# A helical minibinder against regulator of ribonuclease activity B

The starting design is a helical minibinder of 75 residues that cannot be placed on its target with any confidence. That target is regulator of ribonuclease activity B from Gammaproteobacteria, and the sequence used may cover just one domain of it.

Target sequence: MEYLDDPIGFNKMVVESLLADGSDPDAIYEIEHHFSSTDFDKLEKAAVAAFKLEVEVTDAEEFETDDGQIILAFDAITESKLDLDEINKQTEQMQKIADQVKVQYDGWGTEFIEIEE

Starting binder sequence: SREPTIEELLNELRRAAMFSRPEEMADTAERIAEQADPSKRRALEEYAEELRRLDEDSGRRLMEILVDVLDILAQ

Predicted starting complex, target first:
């Protein structure tokens, strides 16, 4: 399931799967929110908007698609427990930024943190 | 072409910040300071001096400086 196909369903599936697989429910995770665009000016506006909301942003990267198109991307980094309500609020905030400046919000990921119990 | 405009320099500044290129960002900030209103010049020059001391791992500080420079020039 891709985030773009079903954002709310994606968030639920990922949170529940990580917890079911043994992720620490009390840990604070770094949530990497993915933004992309073919237009640098729009992507820069997204990064500045996130930064002004005190959200950490990474430097930009360029990717070339199979058909030669250049896509620009950066991540916005937030912190969260693996709590569906918290995650839904964050993805809604990121989607609003993306909509305002007309870039794509590609969803999020995080690193698995295992409990040894 | 002739010397770049403030708008062209601001585009260069934004790119340097976004791709984590502090030396390019510093050079661009100095060029902006040369064209800026005299009342803003010292603040811009101080940012350029700081940028020359930063490296590619200083992305948060580069973004802070970008936002500050944009705000200074919008005043």
């Amino acid at each position: 399931m891709e985030y773009l196909d079903d954002p709310i369903g994606f968030n639920k599936m990922v949170v529940e799967s990580l917890l079911a697989d043994g992720s620490d429910p009390d840990a604070i995770y770094e949530i990497e929110h993915h933004f992309s665009s073919t237009d640098f000016d729009k992507l820069e506006k997204a990064a500045v908007a996130a930064f002004k909301l005190e959200v950490e942003v990474t430097d930009a990267e360029e990717f070339e698609t199979d058909d030669g198109q250049i896509i620009l991307a950066f991540d916005a980094i937030t912190e969260s427990k693996l709590d569906l309500d918290e995650i839904n609020k964050q993805t809604e905030q990121m989607q609003k930024i993306a909509d305002q400046v007309k870039v794509q919000y590609d969803g999020w990921g995080t690193e698995f943190i295992e409990i040894e119990e | 072409s002739r010397e770049p405009t403030i708008e062209e320099l601001l585009n260069e500044l934004r790119r340097a910040a976004m791709f984590s290129r502090p030396e390019e960002m510093a050079d661009t900030a100095e060029r902006i300071a040369e064209q800026a209103d005299p009342s803003k010049r010292r603040a811009l020059e101080e940012y350029a001096e700081e940028l020359r001391r930063l490296d590619e791992d200083s992305g948060r500080r580069l973004m802070e400086i970008l936002v500050d420079v944009l705000d200074i020039l919008a005043q």

The structures and binding effects described here are plausible, but all are computed predictions and none is a measurement. Each trial makes one change to the parent sequence, meaning the best design so far, and is judged against it.

## Positions 18 and 19 of helix 1

Trial 1 makes the change M18Y in binder helix 1, and computed binding goes down. A flexible methionine gives way to a rigid aromatic ring with a polar hydroxyl. Neither version has a reliable pose, so the loss cannot be traced to a contact. M18 stays.

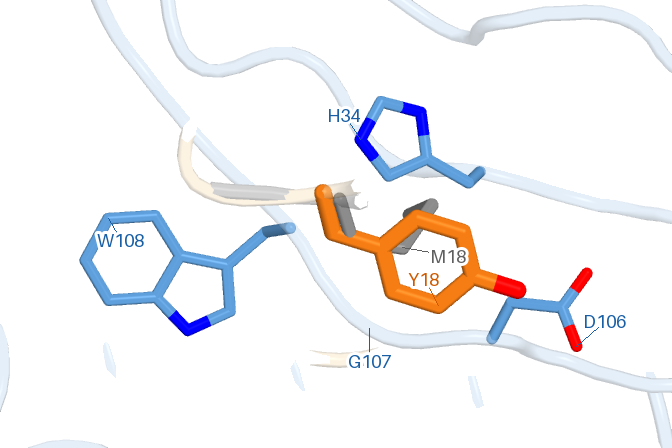
M18Y near target H34, D106, G107 and W108, with the old binder laid onto the new pose, the old side chain in gray, the new one in orange and target residues in blue. Dashes in these pictures mark polar contacts in a single prediction; only those that persist from model to model count as bonds in the text.

In trial 2, the neighboring change F19R is predicted to be deleterious. It puts a positive charge where a nonpolar ring was. The binder's placement is uncertain before and after, which leaves no structural explanation, and the change is dropped.

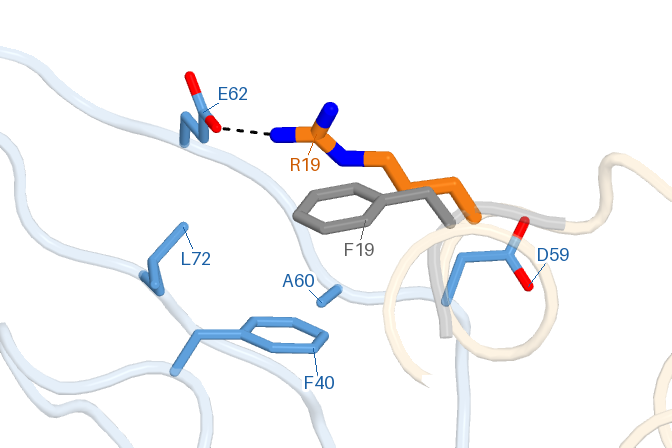
F19R, with target F40, D59, A60, E62 and L72.

Trial 3 tests F19A, and predicted binding is reduced. Alanine keeps the position nonpolar but removes the ring, and again no trustworthy pose emerges. Taken with the arginine result, this suggests that the phenyl ring contributes something of its own. F19 is retained.

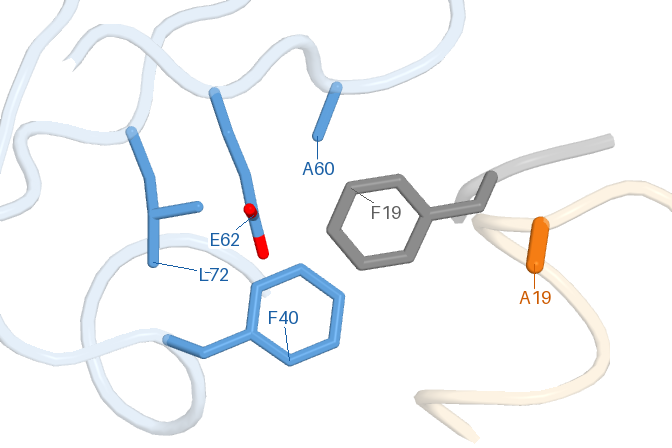
F19A, with target F40, A60, E62 and L72.

## Sites across helices 4, 1 and 3

With V67I in binder helix 4, trial 4, predicted binding is improved. The binder now adopts a well-defined pose, in which I67 rests against F51 and K52 on a target helix. Isoleucine keeps the branched shape of valine and adds one carbon. That extra reach may let it meet the phenyl ring and the hydrocarbon stem of the lysine, although there is no dependable valine pose for comparison. V67I enters the parent sequence.

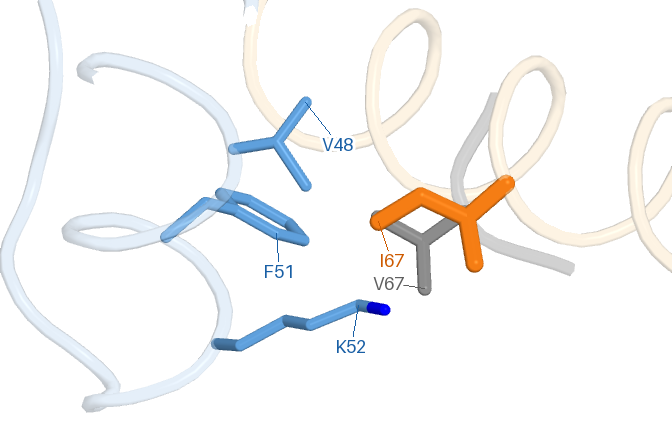
V67I, with target V48, F51 and K52.

Trial 5 introduces M18A in helix 1, and computed binding goes down sharply. In the parent sequence, M18 nestles among target F40, E44, A47 and A60, while its backbone forms a hydrogen bond with the backbone of target A60. With alanine, the defined pose disappears. Alanine has the same backbone groups, so the likely cause is the missing side chain, which filled the space between a target helix and loop. The change is discarded.

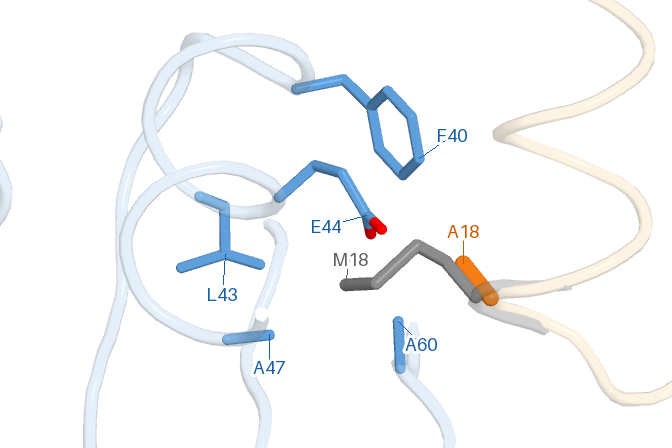
M18A, with target F40, L43, E44, A47 and A60.

R42E, the change in trial 6, is predicted to be neutral. This position in binder helix 3 makes no lasting contact with the target as either arginine or glutamate, which probably explains why even a charge reversal matters so little. The parent sequence keeps R42.

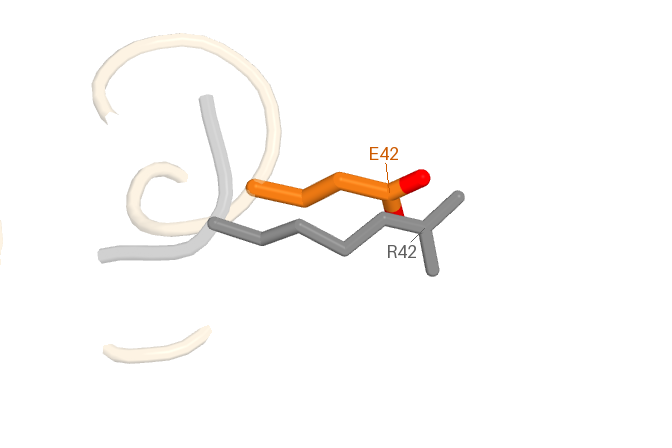
R42E, with no target residue close enough to be drawn.

In trial 7, R60V in binder helix 4 is computed to be unfavorable. Both side chains lie against target F51, so the contact partners alone do not explain the loss. Arginine may cover more of the ring than the short valine can, and its positive charge may suit both an aromatic face and a generally acidic target. R60 stays.

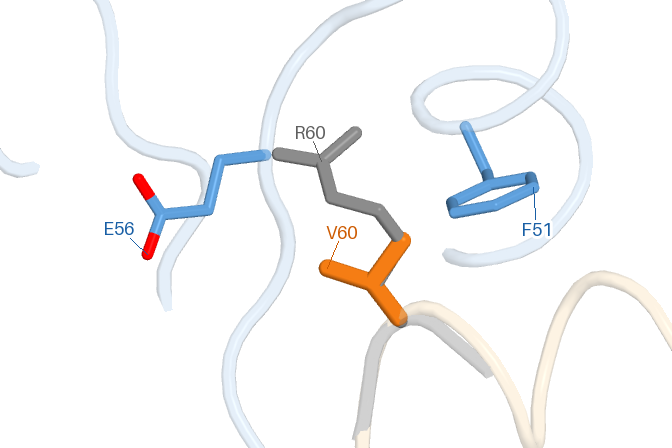
R60V, with target F51 and E56.

## Helix 1 around target F40

Trial 8 makes the change N11S, and predicted binding is essentially unchanged. Neither asparagine nor the shorter serine engages the target consistently from this part of helix 1. The exchange of one polar group for another appears to matter little, and it is not carried forward.

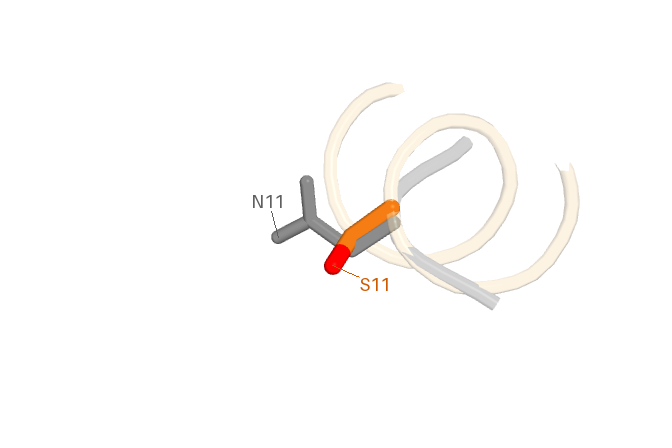
N11S, with no target residue near enough to appear.

After R14Y in trial 9, predicted binding is greatly reduced. Binder R14 leans on target F40 and E44 and forms a salt bridge with the latter, whereas the tyrosine variant cannot be placed reliably. The lost charge pair could be responsible, or the rigid ring could fit poorly, and this trial alone cannot separate the two. The change is rejected.

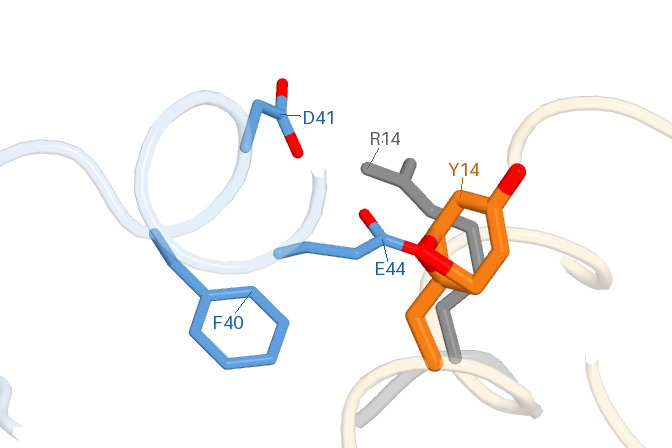
R14Y, with target F40, D41 and E44.

Trial 10 repeats F19R, now in the presence of I67, and the change is predicted to be strongly deleterious. This time the parent sequence offers a pose to interpret: binder F19 lies against target F40, the loop residue A60 and the strand residues E61 and E62. With arginine, the binder no longer has a settled position. Two glutamates might seem to invite a positive charge, but the site apparently prefers a ring that covers F40 and the nonpolar parts of its neighbors. F19 remains.

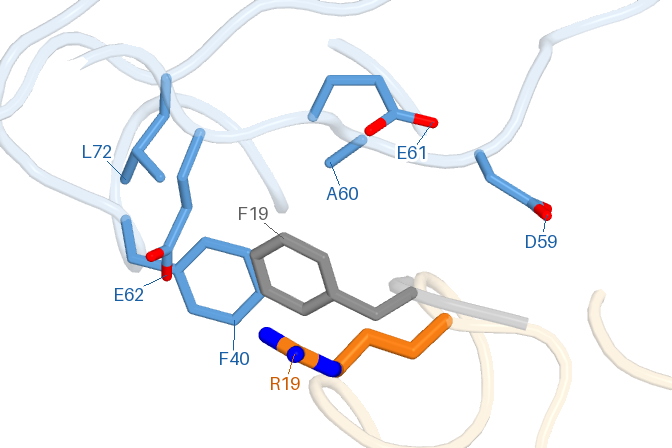
F19R, with target F40, D59, A60, E61, E62 and L72.

Trial 11 introduces R14A, and computed binding goes up sharply. Alanine gives up the salt bridge but still touches target F40 and E44. Contacts also change nearby: binder N11 gains a hydrogen bond to target D41, binder M18 now reaches target L43, and binder S20, in the loop after helix 1, exchanges simple packing against target D59 for a hydrogen bond to it.

A reasonable inference is that a small side chain at position 14 lets the whole helix seat more snugly, and that this fit is worth more than the salt bridge. The same reading accounts for tyrosine, which removes the charge without relieving the bulk. R14A joins V67I in the parent sequence.

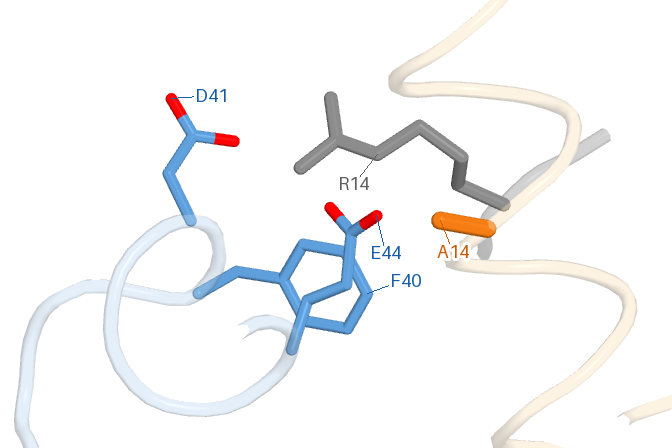
R14A, with target F40, D41 and E44.

In trial 12, N11S is applied to the new parent sequence and is predicted to be neutral. Binder N11 now has a hydrogen bond to target D41, and serine makes one too. An amide and a hydroxyl can both donate to a carboxylate, so either seems adequate here. N11 is kept.

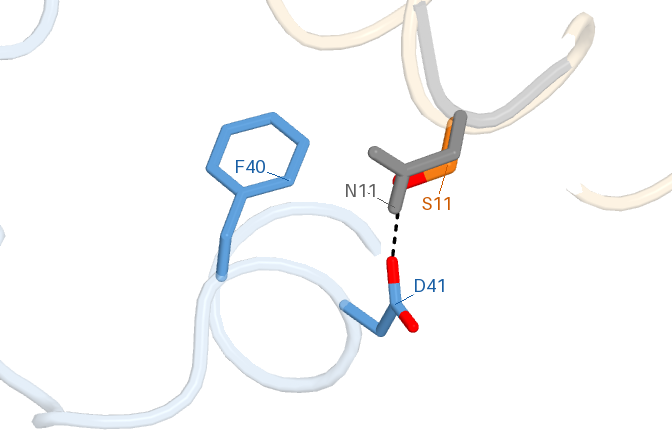
N11S, with target F40 and D41.

F19G, in trial 13, is computed to be highly unfavorable. The phenylalanine covers target F40, A60 and E61, while glycine loses all of these and only grazes target D59. Removing the ring probably leaves that surface uncovered, and the flexibility of glycine may also loosen the end of the helix. The change is dropped.

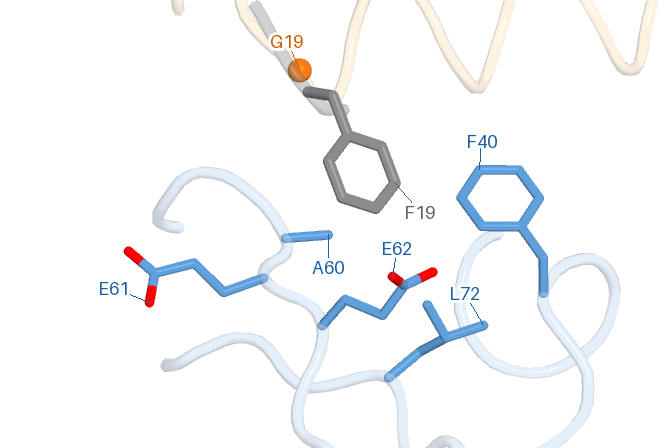
F19G, with target F40, A60, E61, E62 and L72.

Trial 14 tests M18Q, and predicted binding is severely reduced. Binder M18 sits in a pocket formed by target F40, L43, E44, A47 and A60, with its backbone hydrogen bond to A60 in place. The glutamine variant has no reliable pose. Glutamine is about as long as methionine, so polarity is the likely problem: its amide would have to shed water to enter a largely nonpolar site. M18 is retained.

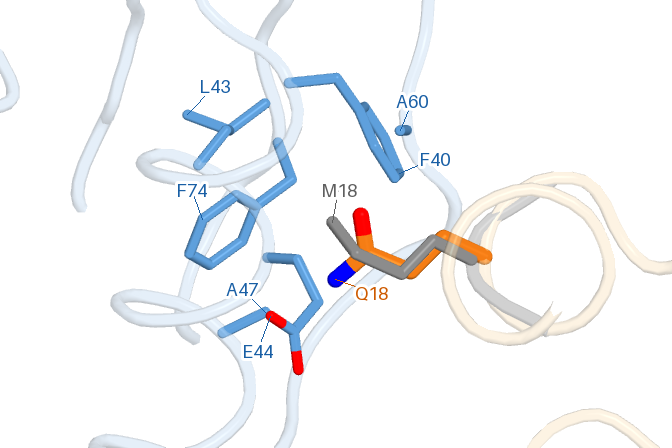
M18Q, with target F40, L43, E44, A47, A60 and F74.

With M18W in trial 15, computed binding goes down steeply. The pocket contacts and backbone hydrogen bond of methionine again give way to an uncertain placement. Tryptophan is hydrophobic, but its broad, rigid rings are probably too large for the space. Together with the alanine, glutamine and earlier tyrosine variants, this points to a need for a long, slender, nonpolar side chain. The parent sequence stands.

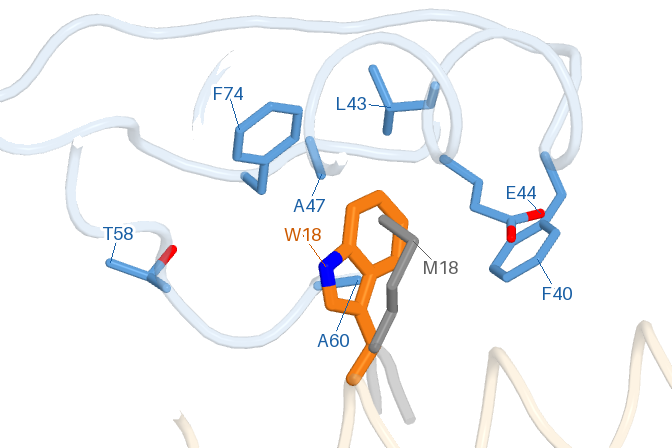
M18W, with target F40, L43, E44, A47, T58, A60 and F74.

## Side chains facing target F51 and F40

Trial 16 makes the change R60L in helix 4, and predicted binding is reduced. Leucine stays in contact with target F51, as arginine does, so no lost partner accounts for the result. Since valine and the larger leucine both fall short, nonpolar contact alone seems insufficient, and the reach or charge of arginine may be what counts. Binder R60 is kept.

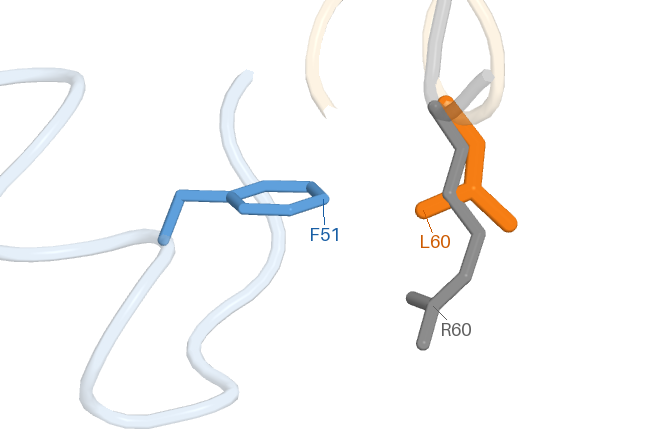
R60L, with target F51.

In trial 17, F19Y in helix 1 is predicted to be strongly deleterious. Tyrosine still lies against target F40 and A60 and gains a hydrogen bond to target E62, but the contact with target E61 is lost. These modest differences do not readily explain so large an effect. The hydroxyl may shift the ring, or cost more to take out of water than its new bond repays. The change is not adopted.

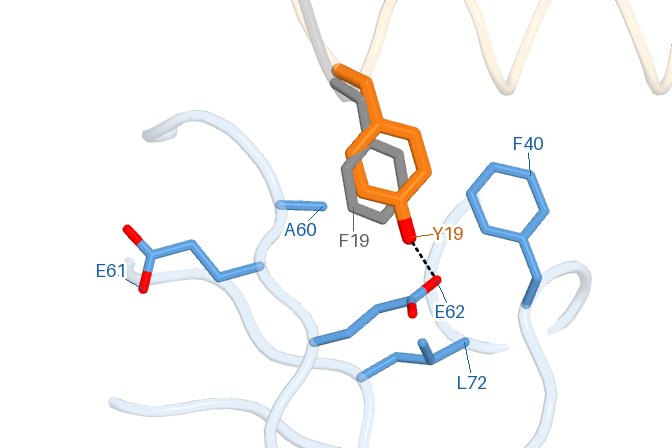
F19Y, with target F40, A60, E61, E62 and L72.

## The interface as a whole

The best design is the one from trial 11, carrying R14A and V67I. Its predicted binding is greatly improved over that of the starting design, and its interface is modelled with confidence.

Final binder sequence: SREPTIEELLNELARAAMFSRPEEMADTAERIAEQADPSKRRALEEYAEELRRLDEDSGRRLMEILIDVLDILAQ

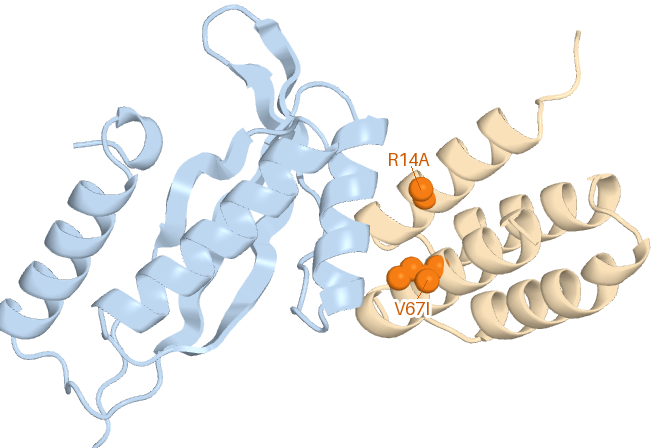
The whole final complex, with the target in pale blue, the binder in pale orange and the side chains changed by R14A and V67I as orange spheres.

The predictions favor a binder that covers two neighboring patches, one around target F40 and one around target F51. Helix 1 serves the first. It does best with a small alanine at position 14, a flexible, nonpolar methionine at 18 in the pocket between the target's helix and loop, and a phenylalanine at 19. Binder R15 also touches target F40, and hydrogen bonds flank the patch, from binder N11 to target D41 and from binder S20 to target D59. Serine does about as well as asparagine at 11, while positions 15 and 20 are untested.

Helix 4 serves the second patch. Here the predictions favor isoleucine over valine at binder position 67, where it meets target V48, F51 and K52 in the final model, and arginine over valine or leucine at binder position 60. Binder M63 lies against target A47, V48, F51 and V57, and binder E64 against target F51, although no trial tests their importance.

The changes to avoid, by these predictions, are a bulky residue at binder position 14, a shorter, polar or aromatic one at 18, and removal of the ring or addition of a charge or hydroxyl at 19. Although the target is rich in acidic residues, computed binding around its F40 appears to depend more on close nonpolar fit than on an extra salt bridge or hydrogen bond to the nearby glutamates.